Q: The target is a bacterial 5-hydroxyisourate hydrolase, and the binder is a nanobody.

Target: MTRLSTHVLDQRNGKPAAGVLVTLTRVGDPEPIARLRTNADGRLDAPLLEEGEGGTYQLEFEVKDYFEASGVSSPFLDRVPVQVTLAATESYHVPLLITPWSYSVYRGS

Starting design: QLQLVESGGGLVQAGGSMRLSCAASRNIHYLRMGWHRQAPGKQRELVAKIGSSRITYADSVKGRFTISRDNTKNTVYLQMNSLKVEDTAVYYCAAGANSANWFYWGQGTQVTVSS

Predicted starting complex, target first:
Amino acid sequence: MTRLSTHVLDQRNGKPAAGVLVTLTRVGDPEPIARLRTNADGRLDAPLLEEGEGGTYQLEFEVKDYFEASGVSSPFLDRVPVQVTLAATESYHVPLLITPWSYSVYRGS
Amino acid sequence: QLQLVESGGGLVQAGGSMRLSCAASRNIHYLRMGWHRQAPGKQRELVAKIGSSRITYADSVKGRFTISRDNTKNTVYLQMNSLKVEDTAVYYCAAGANSANWFYWGQGTQVTVSS
């Protein structure tokens, strides 16, 4: 069983990024299979994928909408796609660090 | 868009059996699938779910209901045995990646259990 979670941190303002829309798709299938917003801690109230199958998935983060909703201009980054290959029966935590101009992604724990 | 269509509902006497089917419009092997039900005046509740390998049942149906899937037919089943009047509800098939997002839903099929 494969599990996928994320955490979004706003490096411009030094705080969790609340209200970021995150969409999950399976590569090869354009229809979304999950869509959640980050909570006040920049986390999701449920994992994006739980009890799932291994394979290649894409997370898509609505970064521009987040910054602009908080009054910050975001003229460069728009939506941030993160494509990951998940092994069967593993748990993945994939934090995203964002500014209007840059992002960093990694596998956490 | 993924479409889910339930069938197999109807009227059955208490103690009887019924099998529900949920046909998906495309390959669903990587999705969690679930059966939910909603009795009149009550909130929709999870009855059974099947992921890649794990199956979970609500306590009220454990031992009586069996969820299964046939990925070659893009179909999920709910075998309901030893039916009770309390099982009367509209049964919905659902699919999604997580328990907070049952992202796709069927229209539902009525199951009525008479005494």
């Amino acid at each position: 069983m494969t599990r996928l979670s994320t955490h979004v941190l706003d490096q411009r303002n030094g705080k969790p990024a609340a209200g970021v829309l995150v969409t999950l798709t399976r590569v090869g299938d354009p229809e979304p299979i999950a869509r959640l917003r980050t909570n006040a801690d920049g986390r999701l109230d449920a994992p994006l994928l739980e009890e799932g199958e291994g394979g290649t998935y894409q997370l898509e983060f609505e970064v521009k909408d987040y910054f602009e909703a908080s009054g910050v201009s975001s003229p460069f980054l728009d939506r941030v796609p993160v494509q990951v290959t998940l092994a069967a029966t593993e748990s993945y935590h994939v934090p995203l660090l964002i500014t209007p101009w840059s992002y960093s992604v990694y596998r956490g724990s | 868009q993924l479409q889910l269509v339930e069938s197999g509902g109807g009227l059955v006497q208490a103690g009887g059996s019924m099998r529900l089917s949920c046909a998906a419009s495309r390959n669903i092997h990587y999705l969690r699938m679930g059966w939910h039900r909603q009795a009149p005046g009550k909130q929709r509740e999870l009855v059974a779910k099947i992921g890649s390998s794990r199956i979970t049942y609500a306590d009220s149906v454990k031992g009586r209901f069996t969820i299964s899937r046939d990925n070659t037919k893009n179909t999920v089943y709910l075998q309901m045995n030893s039916l009770k009047v309390e099982d009367t509800a509209v049964y919905y098939c659902a699919a999604g990646a997580n328990s907070a997002n049952w992202f796709y839903w069927g229209q539902g099929t009525q199951v009525t259990v008479s005494s």

How does this design sit on the target?

A: Nothing here has been made or assayed, so every structure and binding effect is a prediction. Numbering is sequential along each chain, with no antibody scheme.

The binder's CDR3 lies against target residues P32 to L36 and P47 to E50, with binder A97 making backbone hydrogen bonds to both stretches. CDR1 and the binder's N-terminus meet the target's acidic D29 and E31, while CDR2 faces the acidic loop around target E51.

Q: Binder Y30 rests against target R26, I33 and E53 and hydrogen-bonds to D29, while binder S99 bonds to target E50. What is the expected effect of Y30→P + S99→T?

A: It is expected to diminish binding greatly, and the mutant has no reliable placement. Proline removes the aromatic ring and constrains the backbone, a plausible cause, though threonine could also contribute.

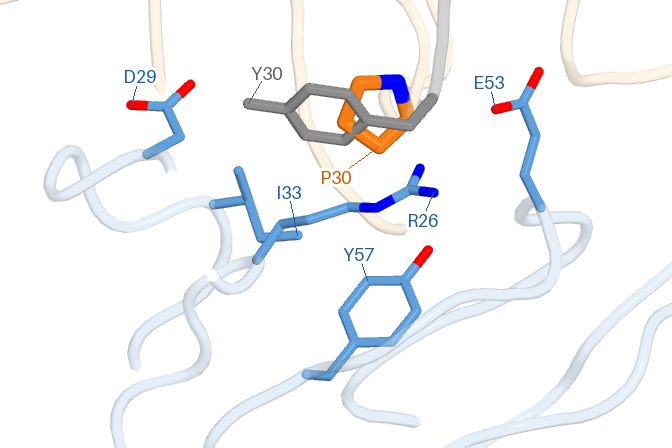
Y30→P near target R26, D29, I33 and E53, with the old side chain gray, the new one orange and target residues blue. Dashes in these pictures mark polar contacts in a single prediction; the text goes by what most predictions agree on, which may be fewer bonds.

Q: Binder R54 touches target M1, and binder N98 fits against target P47 and L48, bonding to their backbone. Would R54→I + N98→F bind any differently from the baseline?

A: Yes, far more weakly in the prediction, with no trustworthy pose. Both replacements are hydrophobic, and phenylalanine cannot supply asparagine's side-chain hydrogen bonds, but neither mutation can be blamed alone.

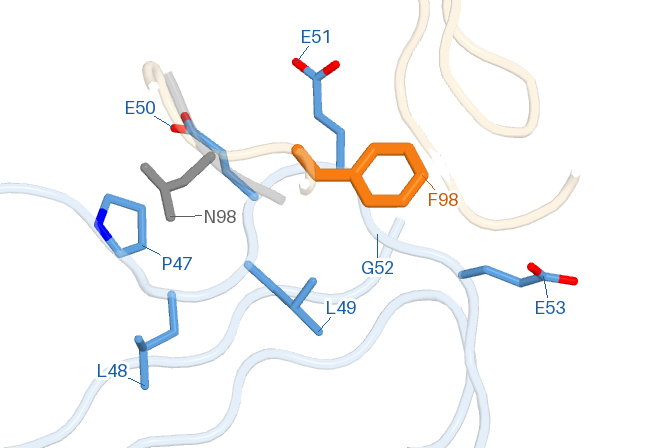
N98→F beside the target loop from P47 to E53.

Q: Binder Y104 lies against target P32 and bonds to its backbone, and binder Y30 still bonds to target D29. Would skipping Y30→E + Y104→L mean missing a better binder?

A: No, predicted binding declines sharply, and the pose is uncertain. Glutamate may be repelled by target D29 and E53, and the pair also removes both tyrosines' rings and hydroxyls.

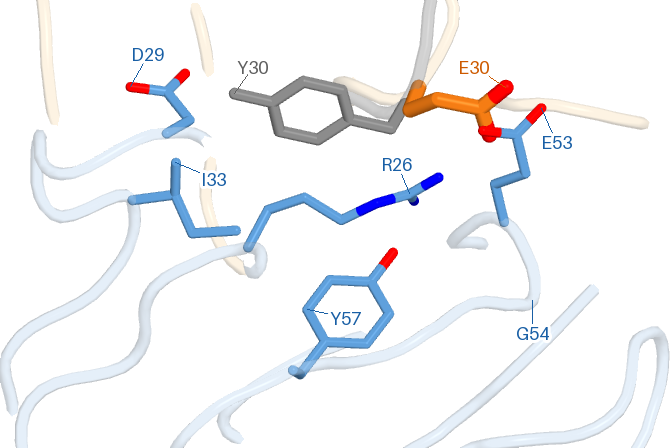
Y30→E, overlaid on the earlier pose, near target R26, D29, I33 and E53.

Q: Binder S52 hydrogen-bonds to the backbone of target E51 and G52 and touches E53. Does S52→R weaken binding?

A: Yes, it is predicted to, and no dependable pose emerges. Arginine's charge would seem to suit an acidic loop, but a small residue probably fits better this close to the target backbone.

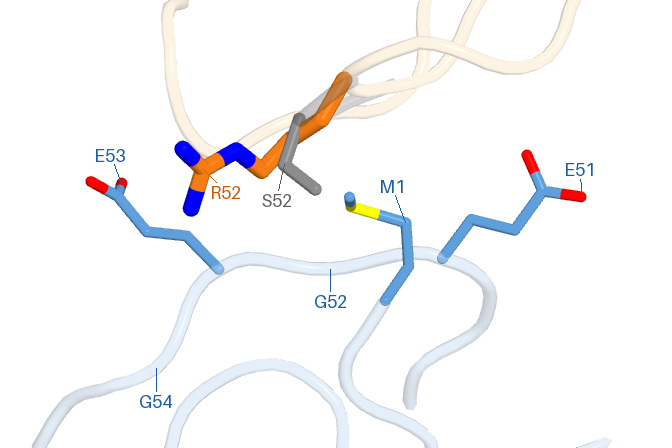
S52→R near target M1, E51, G52 and E53.

Q: Binder S53 grazes target M1, while binder N101 bonds to the backbone of target R35 and touches L36. True or false: S53→R + N101→Q would cost some binding.

A: False; it gains predicted binding and becomes the baseline. R53 still only grazes target M1. Q101 keeps the backbone bond and now lies against target R35, so its extra length may suit that strand, although the pair does not isolate its effect.

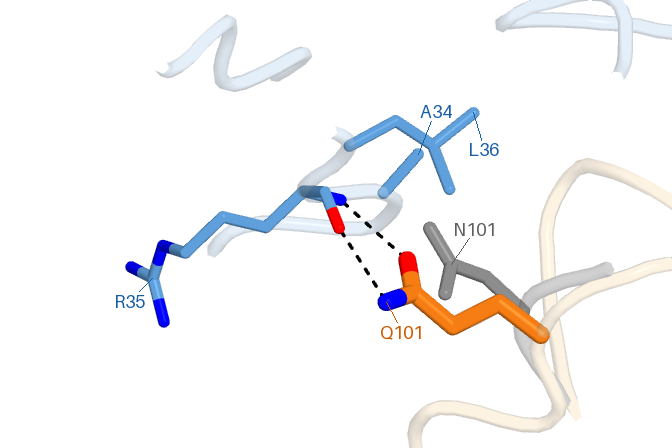
N101→Q beside target A34, R35 and L36.

Q: Binder L31 nestles against target I33. What should L31→Y do to binding?

A: Binding is expected to fall steeply, and the mutant cannot be placed with confidence. The space beside target I33 may accommodate leucine but not a longer, rigid ring with a polar tip.

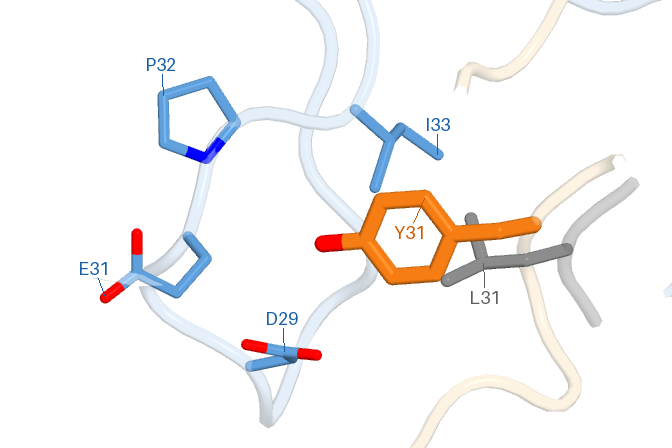
L31→Y near target D29, E31, P32 and I33.

Q: Binder R26 forms salt bridges with target D29 and E31, and binder R32 leans on target E50. Would R26→K + R32→Y bind any differently?

A: Yes, it is predicted to bind more weakly. K26 bridges only to target E31, while Y32 contacts target E50 and E51. CDR3 also loses some packing against target L48 and I33. Arginine's broad charged group may span neighboring acids better than lysine can, but either mutation could be responsible.

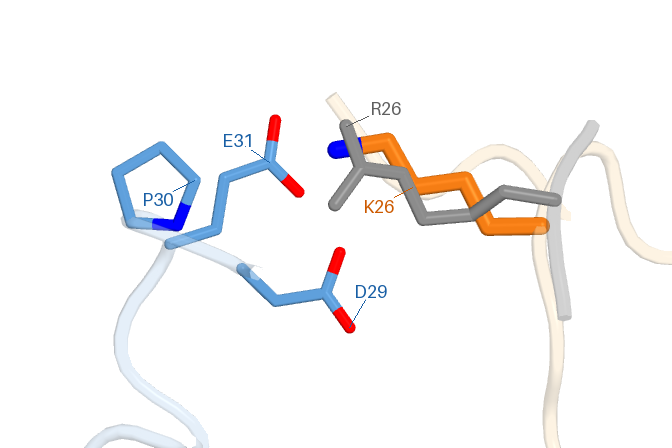
R26→K beside target D29, P30 and E31.

Q: Binder F103 covers target P32, I33, A34 and R35. If I passed over F103→L, would I miss a better binder?

A: Yes, keep it; it is predicted to bind better and becomes the baseline. L103 retains target P32, I33 and A34 but leaves R35, and binder Y30 gains packing against target D29. A smaller, more flexible hydrophobic side chain may let the neighboring loops settle more comfortably.

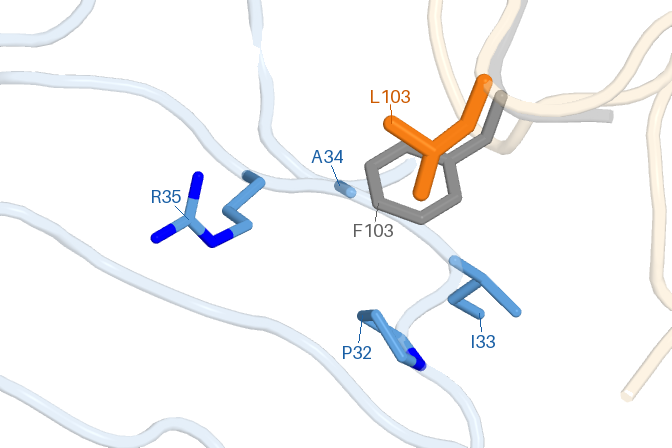
F103→L against target P32, I33, A34 and R35.

Q: Binder R32 still touches target E50, and binder Y104 rests on and bonds to target P32. Does R32→H + Y104→S weaken binding?

A: Yes, the predicted loss is large. H32 touches target E50 and bonds to its backbone, and S104 bonds to target E31 instead of P32. Elsewhere, binder Q1 loses target E31, and binder N98 loses packing against target L48. The new bonds apparently cannot repay those losses.

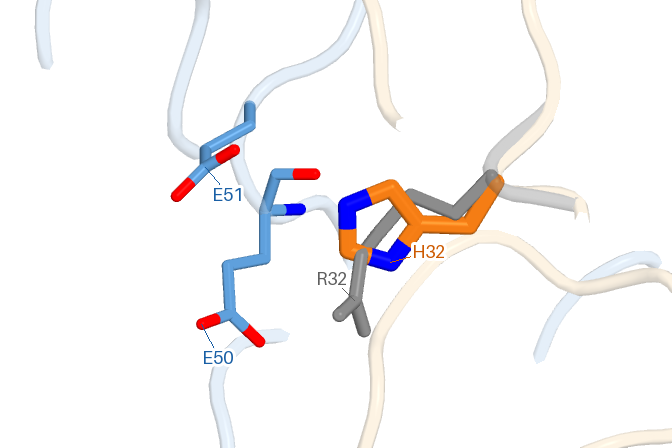
R32→H beside target E50 and E51.

Q: Binder S52 bonds to the backbone of target E51 and G52. Binder R54 touches target M1 and now forms a salt bridge with E51. True or false: S52→R + R54→S would cost some binding.

A: True, predicted binding drops. R52 keeps a backbone bond to target E51 and touches E53 but loses G52, while S54 replaces the salt bridge with a hydrogen bond. Since S52→R was also unfavorable alone, it is the likelier cause.

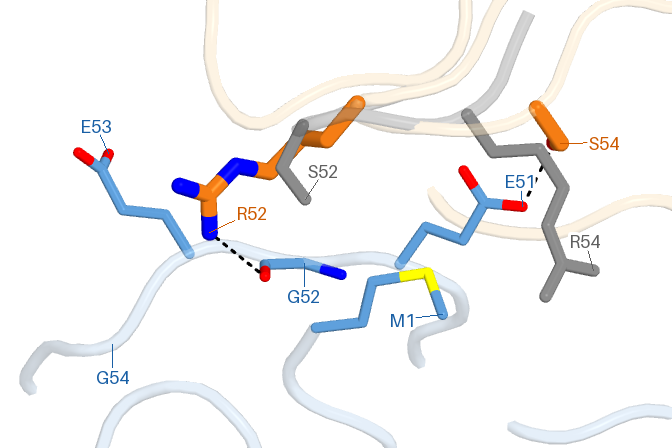
S52→R + R54→S near target M1, E51, G52 and E53.

Q: With binder R32 against target E50 and binder R54 bridging to target E51, what is the expected effect of R32→L + R54→S?

A: It is expected to enhance binding, and both mutations join the baseline. L32 hardly reaches target E50, which now forms a salt bridge with binder K49. S54 and the backbone of binder R53 bond to target E51, while binder S52 lets go of it. Removing the long arginines may allow a better arrangement around these acids, though the credit belongs to the pair.

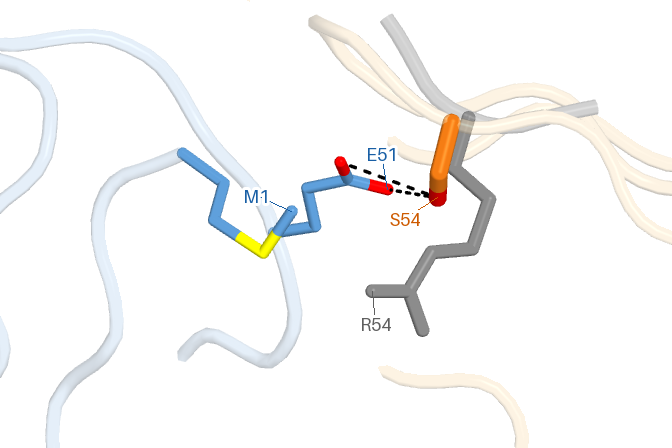
R54→S near target M1 and E51.

Q: Binder Y104 retains its bond to the backbone of target P32. Would Y104→A bind any differently from the baseline?

A: Yes, modelled binding is weaker. A104 makes no lasting contact, and binder L103 also loses target P32. Tyrosine probably both supplies a bond and positions its neighbor, consistent with the losses in the mutants carrying leucine or serine here.

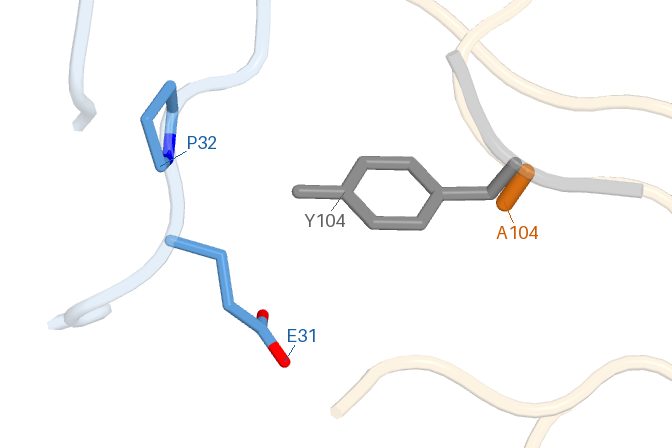
Y104→A beside target E31 and P32.

Q: Binder R53 now touches target T89 and bonds through its backbone to target E51. Would leaving out R53→S mean missing a better binder?

A: No, predicted binding is about the same, so R53 stays. Serine only brushes target M1 and E51, suggesting that arginine's contacts add little. This reversal also points to N101→Q as the source of the earlier gain, although the surroundings have since changed.

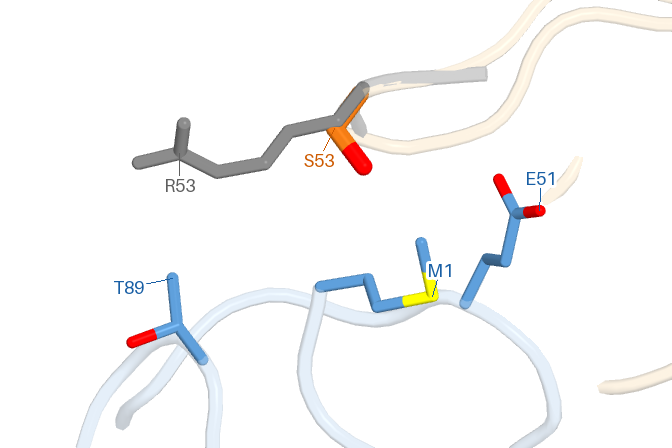
R53→S near target M1, E51 and T89.

Q: Binder G51 has only glancing contact with target E51. Does G51→K weaken binding?

A: Yes, severely, according to the prediction. K51 gains a salt bridge with target E51, but binder K49 loses its bridge to target E50, and binder S52 and R53 lose their bonds to the same loop. A long side chain in glycine's place probably disturbs more than its charge repays.

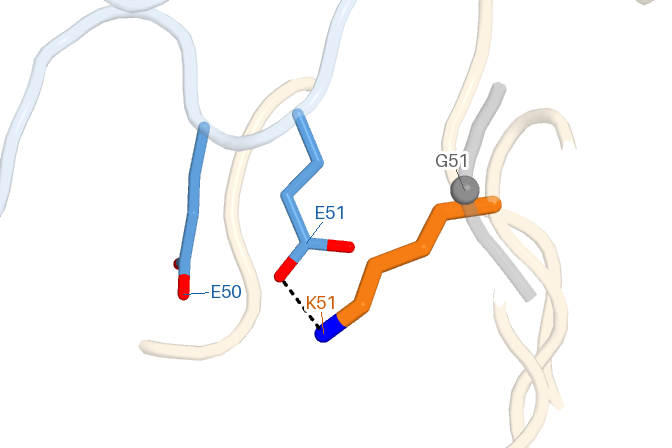
G51→K beside target E50 and E51.

Q: Binder A97 tucks against target I33 and L49, with backbone bonds to I33 and E50. True or false: A97→M would cost some binding.

A: True, much of the predicted binding is lost, and no convincing pose remains. Methionine probably overfills the space and pushes the paired backbones apart.

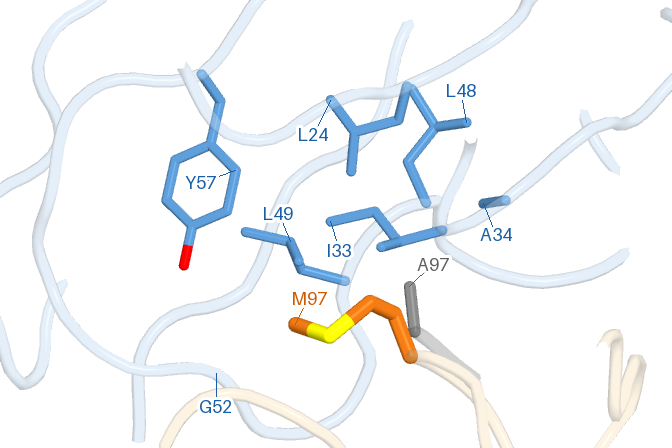
A97→M among target L24, I33, A34, L48, L49 and Y57.

Q: Binder S52 and N98 bond to the backbone of target G52 and P47, respectively. What is expected of S52→Y + N98→E?

A: It is expected to diminish binding greatly, leaving the contacts uncertain. Tyrosine may crowd position 52, as arginine seemed to, and charged glutamate cannot donate a side-chain hydrogen bond to a backbone carbonyl. Their separate effects are unknown.

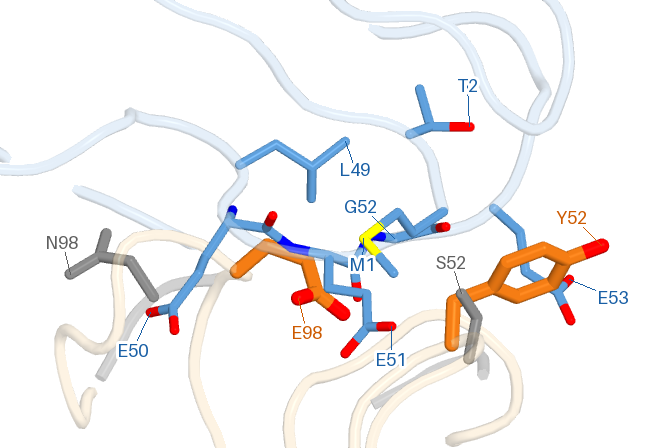
S52→Y + N98→E, overlaid on the earlier pose, near target M1 and L49 to E53.

Q: Binder R53 contacts target E51 and T89, and binder S99 bonds to target E50. Would R53→Y + S99→N bind any differently?

A: No, essentially no differently in the prediction, so the baseline stands. Y53 still touches target T89, and N99 bonds to target E50 and E51. Binder K49 switches to target E51, while binder S52 and S54 lose some hydrogen bonding. Gains and losses seem to cancel.

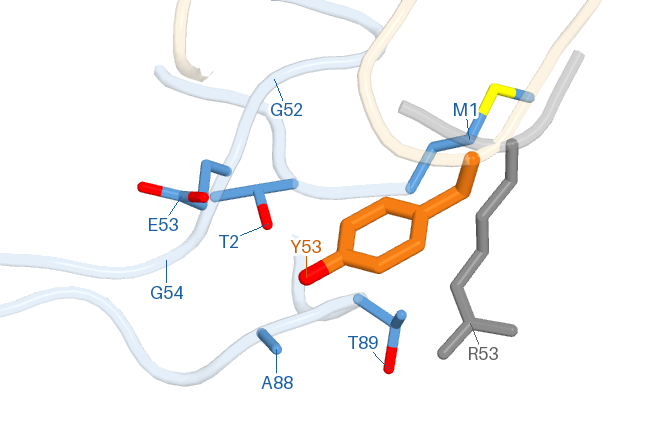
R53→Y near target M1, G52, E53 and T89.

Q: Which design comes out best overall?

A: The one carrying R32→L + S53→R + R54→S + N101→Q + F103→L. It is predicted to bind far better than the start, with a confidently modelled interface.

Final design: QLQLVESGGGLVQAGGSMRLSCAASRNIHYLLMGWHRQAPGKQRELVAKIGSRSITYADSVKGRFTISRDNTKNTVYLQMNSLKVEDTAVYYCAAGANSAQWLYWGQGTQVTVSS

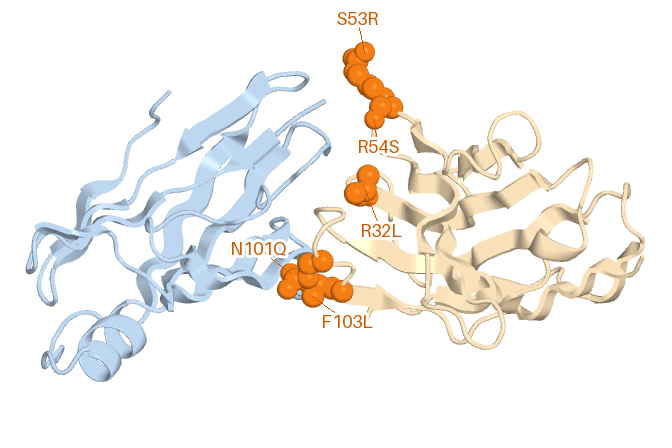
The final complex, with the target pale blue, the binder pale orange and side chains that differ from the start as orange spheres.

Q: What does this target want from a binder?

A: The predictions favor a close backbone fit with modest hydrophobic side chains around target I33: tiny A97 and leucines at binder positions 31 and 103. Around these, they favor hydrogen-bonding side chains that reach the target backbone, as binder S52, N98, Q101 and Y104 do. Binder R26 and Y30 appear worth keeping opposite target D29, though neither was changed alone.

At target E50 and E51, the favored arrangement is binder K49 with small polar residues at 54 and 99, alongside leucine at 32. Binder position 53 is tolerant. The predictions argue against added bulk at binder positions 31, 51, 52 and 97, against removing Y104, and against adding positive charge simply because the target surface is acidic.